# Tuning an antibody against a DUF3253 protein

The target is a small DUF3253 domain-containing protein from Alphaproteobacteria.

Target sequence: MNVRRVILDLLARRPAGGTLCPSEVARVLADQSGAPSEWRAQMTPVHQAIDQMAADGEVGLSWKGRDLAVRSGPYRIRSPR

Starting antibody Fv: VH: EVQLVESGGGLVQPGRSLRLSCTASGFTFSSHFMSWVRQAPGKGLEWVAEIKQVRKTPHTEYAESVKGRFTISRDDSKSIVYLQMNSLRTEDTALYYCTRLSRLYRAGRNGFFWGMDVWGKGTTVTVSS VL: DIQMTQSPSSVSASVGDRVTITCRASQSIYKFLNWYQQKPGKAPKLLIYAASSLHSGVPSRFSGSGSGTDFTLTISSLQPEDFASYFCQQLYSNPPTFGGGTKVEME

Co-folded model of the target and the binder:
């Protein structure tokens, strides 16, 4: 899916140990859909993709430098350990 | 100049294996997704496999028709993409293209779209008794 | 999978003609539609991405339009080098899928 491809591309371009804010992903998706100002509508698709990718071991989650086992509240996206 | 050069094609019997190679030059290979696309004689284009640029374990995806038989891999130090083709069937007969998947931007817009903007000349695989 | 239905399968045309090729997706692909040109014995070449954006070096006689499910490639005045096959491709979801192609031939 396009959202998975965007997440993996953005992570690969970060410095080692770098993370993504899910809103960065949502903004790319909104630009692609032609409605960049409506990027918040893309947050649910982003969260759903992240939940599946985290369950599959494709990404990790963190907040304020601590790893999260499950998405609950704010998070950043990181490469798997 | 940006180039992709495929090799490793040939004539093989059904059930045999082949390994295709694609050598890339003229761009930062490690920052791109790479794909294999095939074209049977006189037919259209069929996507085969994709490999992403993930730091430790690159993610892969396959067409249903080749899943379990084909393996895409990459060696970023050599700028090479491979396609290991096992248990070959006559329907795998095709010209196999290596292609680069790039982020393409539109003027005056943020965001990007995906495109296969560089293709090799292809390498021919013939599977016949 | 998203099926791409391309029409016509072939067209006979003369230099200077306006040629229109259509592509329909089985579900919405928004603007994630690319067009490729393939000359005999050659690899495909990207012409248009994002339904309507011309790739670098592509002449302005080529144009693309559409979003959602219905897309069109237009060659406004056919040139001798435009006799080729043309393919649409969706890159919205995996597997990426191509249309069946349109062969543009000299009459």
């Amino acid at each position: 899916m396009n959202v998975r491809r965007v997440i993996l591309d953005l992570l690969a371009r970060r410095p080692a140990g770098g993370t993504l804010c899910p809103s960065e992903v949502a903004r790319v998706l909104a630009d692609q859909s032609g409605a960049p100002s409506e990027w918040r509508a893309q947050m649910t698709p982003v969260h759903q993709a992240i939940d599946q990718m985290a369950a599959d071991g494709e990404v990790g989650l963190s907040w304020k430098g601590r790893d999260l086992a499950v998405r609950s509240g704010p998070y950043r996206i990181r490469s798997p350990r | 100049e940006v180039q992709l050069v495929e090799s490793g094609g040939g004539l093989v019997q059904p059930g045999r294996s082949l390994r295709l190679s694609c050598t890339a030059s003229g761009f930062t290979f490690s920052s791109h997704f790479m794909s294999w696309v095939r074209q049977a004689p006189g037919k259209g284009l069929e996507w085969v496999a994709e490999i992403k640029q993930v730091r430790k374990t690159p993610h892969t995806e396959y067409a249903e028709s080749v899943k379990g038989r084909f393996t895409i891999s990459r060696d970023d130090s050599k700028s090479i993409v491979y396609l290991q083709m096992n248990s070959l069937r006559t329907e795998d007969t095709a010209l196999y293209y290596c292609t680069r998947l790039s982020r393409l931007y539109r003027a005056g817009r943020n965001g990007f779209f995906w495109g296969m903007d560089v293709w090799g000349k292809g390498t021919t695989v013939t599977v016949s008794s | 999978d998203i099926q791409m239905t391309q029409s016509p399968s072939s067209v006979s045309a003369s230099v200077g003609d306006r040629v229109t090729i259509t592509c329909r997706a089985s579900q919405s692909i928004y603007k994630f539609l690319n067009w490729y040109q393939q000359k005999p014995g050659k690899a495909p070449k990207l012409l248009i991405y994002a339904a309507s954006s011309l790739h670098s070096g592509v002449p302005s006689r080529f144009s693309g339009s559409g979003s959602g499910t219905d897309f069109t490639l237009t060659i406004s005045s056919l040139q001798p080098e435009d006799f080729a096959s043309y393919f649409c491709q969706q890159l919205y979801s995996n597997p990426p899928t191509f249309g069946g192609g349109t062969k543009v031939e000299m009459e």

The site centres on the target's N-terminal helix, where charged R4, R5, D9 and R13 lie among nonpolar L8, L11 and A12. It extends to a second helix carrying Q32 and to nearby loops. Numbering runs sequentially along each chain rather than following an antibody scheme.

All structures and outcomes here are computed, with nothing measured at the bench. Each mutant is compared with the parent, the best design up to that point.

## CDR-L1 and CDR-H3 at the two helices

Light-chain F32R replaces a CDR-L1 ring that rests against target N2 and Q32. The mutation is predicted to diminish binding. No reliable pose emerges, so any explanation is tentative, but a long, charged side chain may fit poorly here.

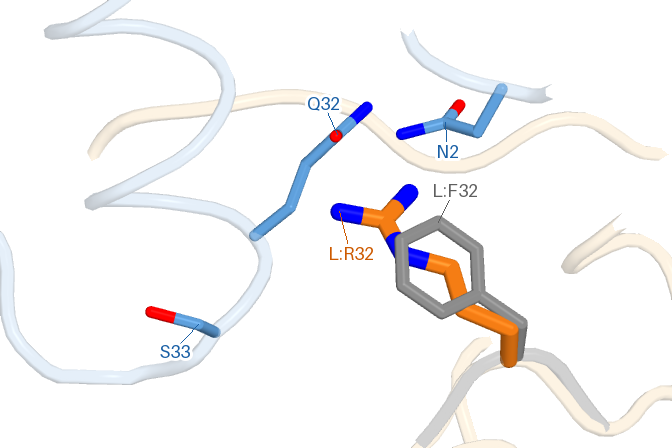
Light-chain F32R laid onto the parent's pose, with the old side chain gray, the new one orange, and target N2, Q32 and S33 blue. Throughout, dashed lines are the polar contacts of just the one model drawn; the description keeps to bonds found in a majority of the models.

Heavy-chain R103K alters a CDR-H3 arginine that forms a salt bridge with target D9 and lies against the like-charged R13. Predicted affinity falls, and the mutant's placement is uncertain. Lysine keeps the charge, so arginine's flat, branched tip probably matters too.

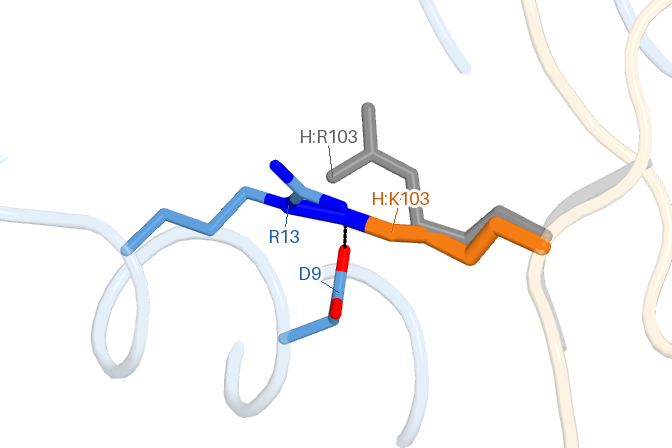
Heavy-chain R103K beside target D9 and R13.

## Along the N-terminal helix

Heavy-chain K52N changes a CDR-H2 lysine that touches target L8 and sits near positively charged R4. This mutant comes out far ahead in the prediction and becomes the parent. The asparagine only grazes L8, suggesting that the gain comes from relieving charge repulsion.

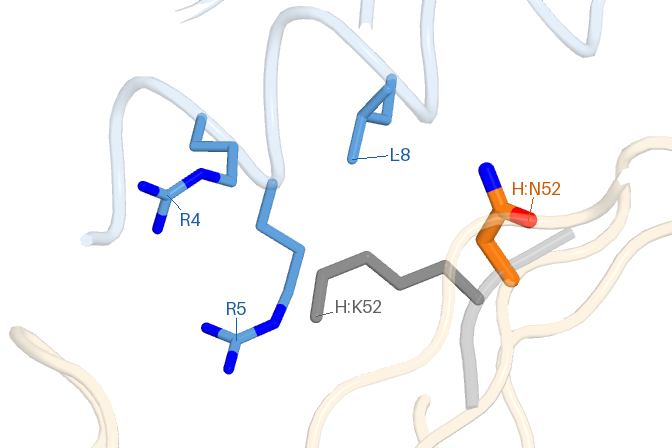
Heavy-chain K52N with target R4, R5 and L8.

Heavy-chain R103L puts a nonpolar residue in place of the arginine paired with target D9. It is expected to reduce affinity sharply, and it yields no dependable pose. Leucine cannot form a salt bridge, which may explain why it costs more than lysine.

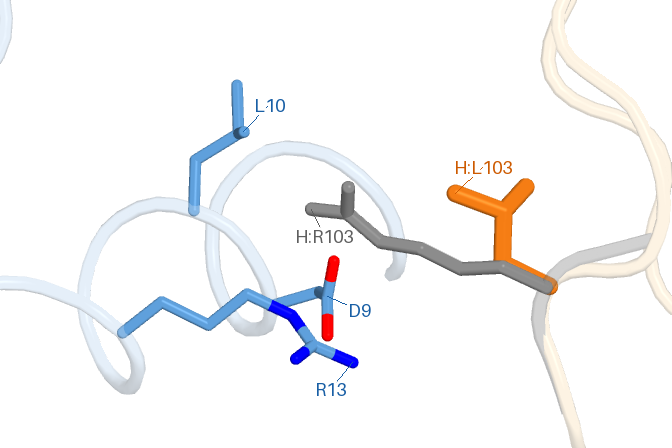
Heavy-chain R103L laid onto the parent's pose, near target D9, L10 and R13.

Light-chain L91D makes an acid of a CDR-L3 leucine that just brushes target R5. The mutant underperforms in silico. The aspartate forms a salt bridge with R5 and heavy-chain W114 gains contact with target V6, but both W114 and light-chain F32 lose their hold on target N2. The new pair may not repay those losses and the cost of burying a charge.

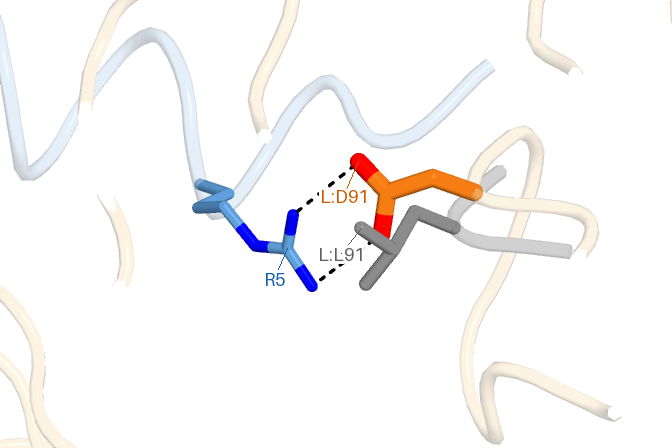
Light-chain L91D next to target R5.

Heavy-chain N52L exchanges the asparagine that skims target L8 for leucine. Predicted affinity rises, making this the new parent. The leucine settles against L8, heavy-chain V54 reaches target L11, and heavy-chain R55 hydrogen-bonds to the backbone of target P15. Heavy-chain F33 and Q53 lose contact with target D9, and Q53 with A12 as well. Position 52 thus seems to benefit both from shedding positive charge and from nonpolar packing.

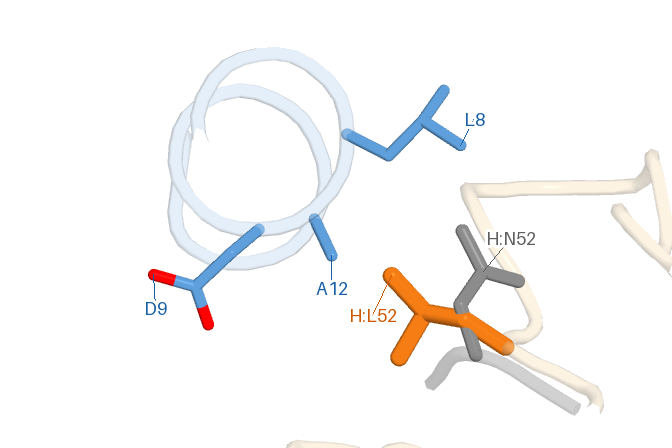
Heavy-chain N52L with target L8, D9 and A12.

## CDR-H2 at the end of the helix

Heavy-chain R55A trims an arginine that hydrogen-bonds to the target backbone at L11, R14 and P15 and touches A16. Predicted binding hardly moves, so the parent stays. The alanine makes only glancing contact with target S79. The lost bonds may be worth little more than the bonds to water that replace them.

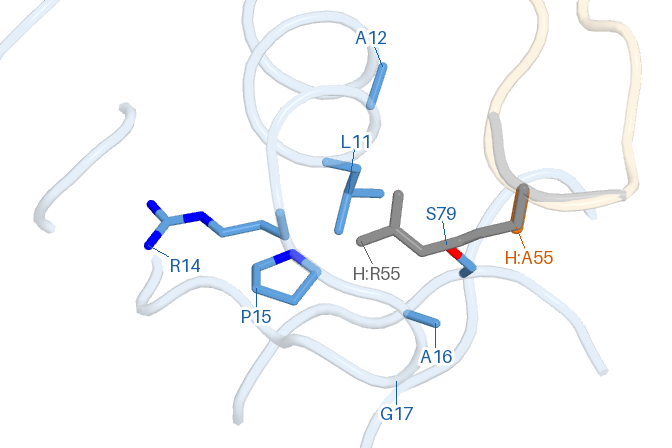
Heavy-chain R55A with target L11, R14, P15, A16 and S79.

Heavy-chain V54W enlarges a valine nestled against target L8, L11 and A12. It comes out behind in the prediction. Tryptophan keeps those contacts and adds target S79 and P80, while heavy-chain R55 loses its bonds to the target backbone. Since R55 appears dispensable, that loss is a weak explanation, and the bulky ring may instead strain the loop's fit.

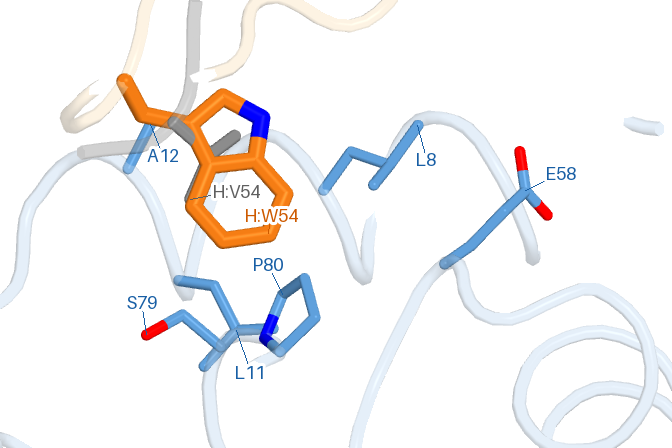
Heavy-chain V54W among target L8, L11, A12, S79 and P80.

## The light chain near the target's N-terminus

Light-chain F32N places a small amide where the ring meets target N2 and Q32. The mutation is predicted to boost binding and is carried forward. The asparagine hydrogen-bonds to the backbone of target Q32, while light-chain Y30 and Y92 gain contacts with target S33 and M1, respectively. Heavy-chain F33 shifts from target L8 to D9, and heavy-chain W114 loses its bond to N2. Given the arginine result, this position seems to suit a compact, neutral polar group.

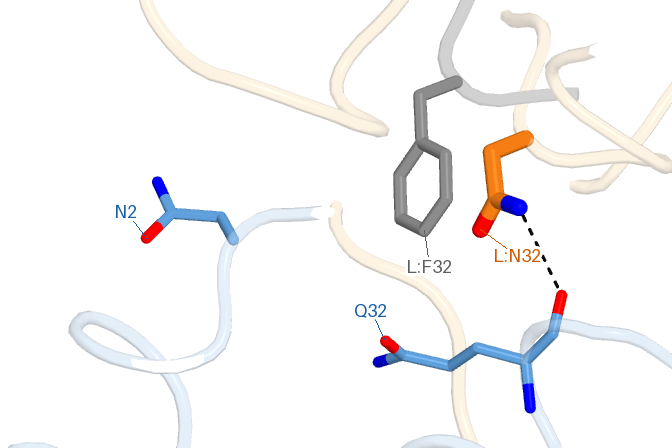
Light-chain F32N beside target N2 and Q32.

Light-chain Y92R replaces a CDR-L3 tyrosine that leans on target M1 and shares a backbone-to-backbone hydrogen bond with N2. Expected affinity is about the same, and tyrosine is retained. Arginine preserves both interactions, plausibly because neither requires a ring.

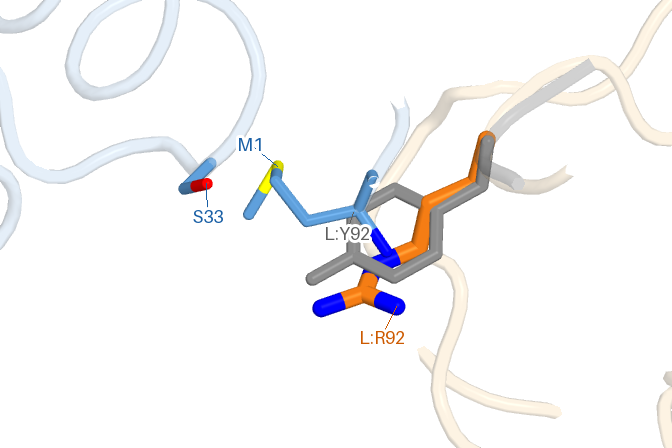
Light-chain Y92R with target M1 and S33.

## Around target R5 and the rim of the site

Heavy-chain E50S removes a CDR-H2 salt bridge to target R5. The mutant ties with the parent in silico and is set aside. Serine finds no stable partner on the target, and heavy-chain L101 slips away from R5. Perhaps the bridge's attraction only just offsets the cost of stripping water from its charges.

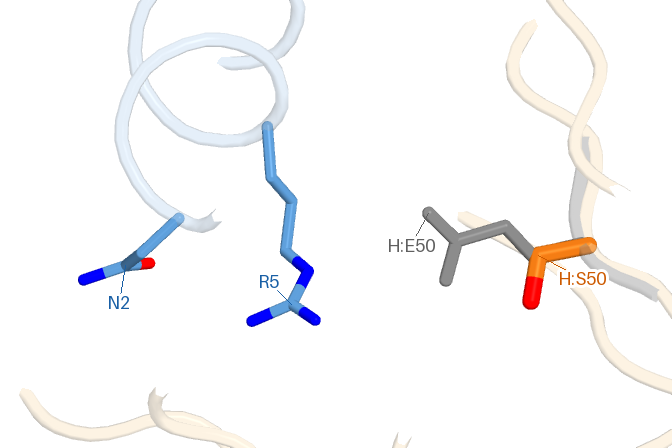
Heavy-chain E50S near target N2 and R5.

Heavy-chain H59Y swaps a CDR-H2 histidine that contacts target L8 and E58 and hydrogen-bonds to the latter. The prediction shows little difference, so histidine stays. Tyrosine covers the same residues and bonds to the E58 backbone, apparently an even trade.

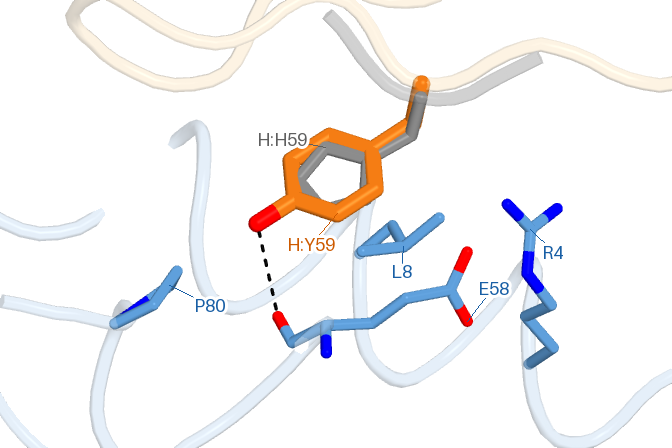
Heavy-chain H59Y with target R4, L8, E58 and P80.

Light-chain S93N lengthens a CDR-L3 serine lying against target M1. Predicted affinity holds steady, and the parent is kept. Asparagine adds a hydrogen bond to the M1 backbone, but a bond to a potentially mobile chain end may count for little.

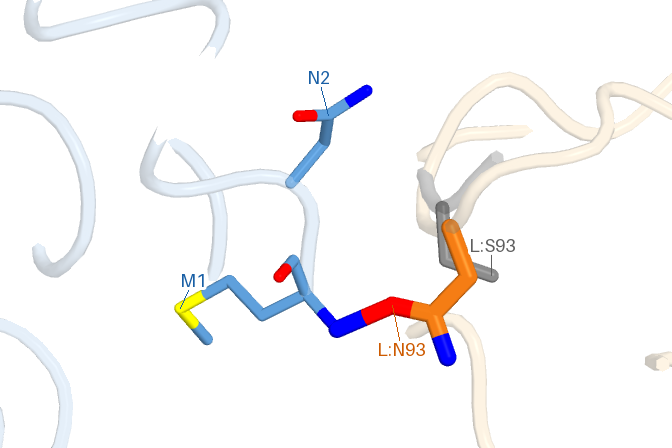
Light-chain S93N beside target M1 and N2.

Heavy-chain L101W introduces a large ring where a CDR-H3 leucine presses on target R5. This is expected to reduce affinity. Tryptophan still meets R5 but gains no other partner, and heavy-chain F33 loses contact with target D9, which hints at crowding.

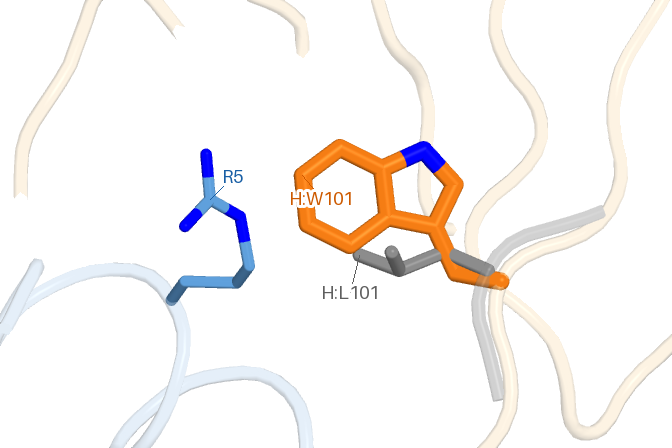
Heavy-chain L101W next to target R5.

Light-chain N94D adds negative charge at a CDR-L3 position that hydrogen-bonds to target N2 and R5. It comes out level in the prediction and is not adopted. Aspartate forms a salt bridge with R5 and gives up the bond to N2, which gains one from heavy-chain W114. Meanwhile heavy-chain L101 loses touch with R5, so gains and losses may cancel.

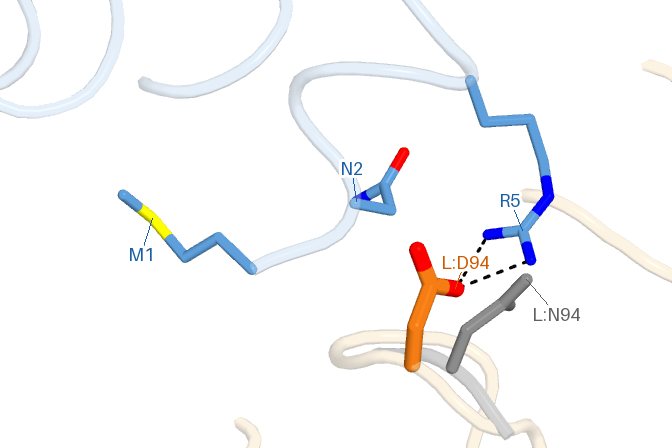
Light-chain N94D with target M1, N2 and R5.

## Aromatic residues of CDR-H1 and CDR-H3

Heavy-chain F33I replaces a CDR-H1 ring spanning target R5 and D9. Modelled binding is essentially unchanged, leaving the parent in place. Isoleucine touches only R5, and heavy-chain L52 loses contact with target A12. A smaller nonpolar side chain appears sufficient.

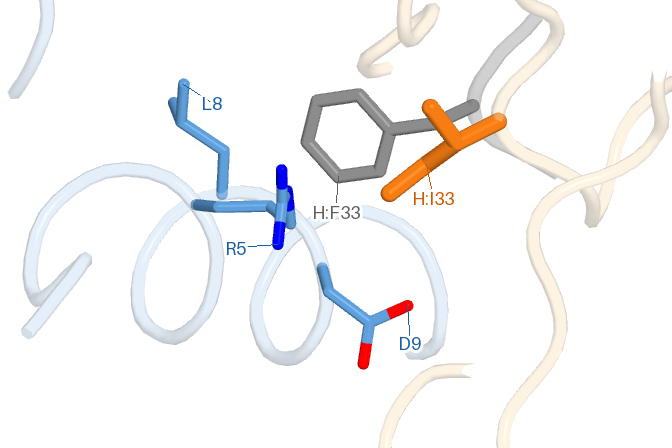
Heavy-chain F33I near target R5, L8 and D9.

Heavy-chain F113Y adds a hydroxyl to a CDR-H3 ring resting on target Q32. Mutant and parent perform alike in silico, so phenylalanine remains. The contact persists, and the hydroxyl seems to find no partner on the target.

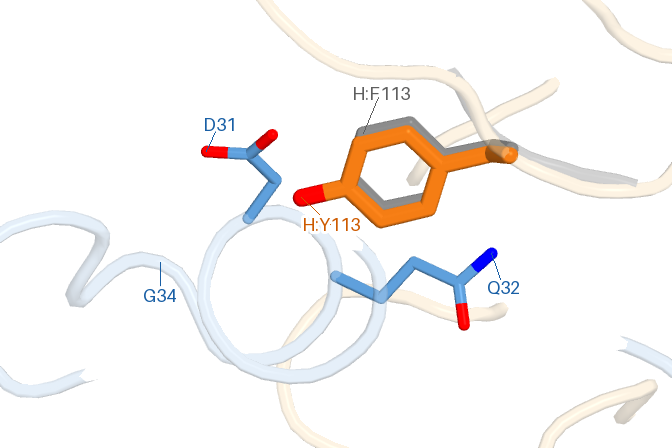
Heavy-chain F113Y with target D31, Q32 and G34.

## The whole interface

The best design of the series differs from the start by heavy-chain K52L, reached through asparagine, and light-chain F32N. It is predicted to bind far better than the start, with a confidently modelled interface.

Its sequence: VH: EVQLVESGGGLVQPGRSLRLSCTASGFTFSSHFMSWVRQAPGKGLEWVAEILQVRKTPHTEYAESVKGRFTISRDDSKSIVYLQMNSLRTEDTALYYCTRLSRLYRAGRNGFFWGMDVWGKGTTVTVSS VL: DIQMTQSPSSVSASVGDRVTITCRASQSIYKNLNWYQQKPGKAPKLLIYAASSLHSGVPSRFSGSGSGTDFTLTISSLQPEDFASYFCQQLYSNPPTFGGGTKVEME

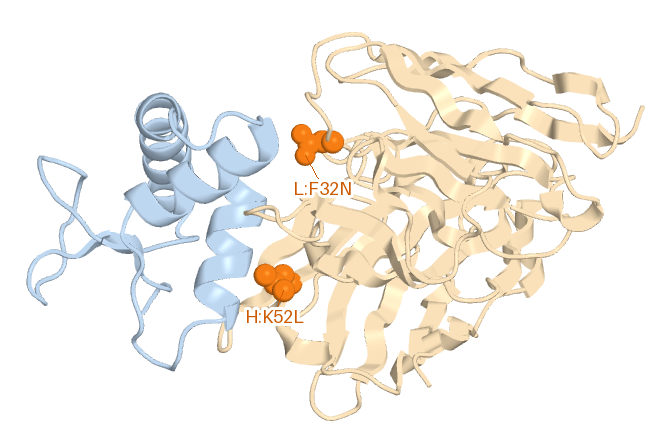
The whole final complex, with the target pale blue, the antibody pale orange, and the side chains that differ from the start as orange spheres.

The predictions favor an uncharged residue at heavy-chain 52, with leucine against target L8 the best of those tried. They also favor arginine at heavy-chain 103 to pair with target D9, and a small, neutral hydrogen-bonding residue at light-chain 32 to meet the backbone of target Q32. Modest aliphatic side chains suit heavy-chain 54, on the target's L8, L11 and A12 patch, and heavy-chain 101, beside target R5. Heavy-chain 33, 50, 55, 59 and 113 and light-chain 92 to 94 each tolerate the one substitution tried.

The predictions argue against lysine at heavy-chain 52, arginine at light-chain 32, tryptophan at heavy-chain 54 or 101, and aspartate at light-chain 91. Extra salt bridges to target R5 bring no predicted gain, so the favored approach is to remove repulsion near target R4 and match each side chain to the space available.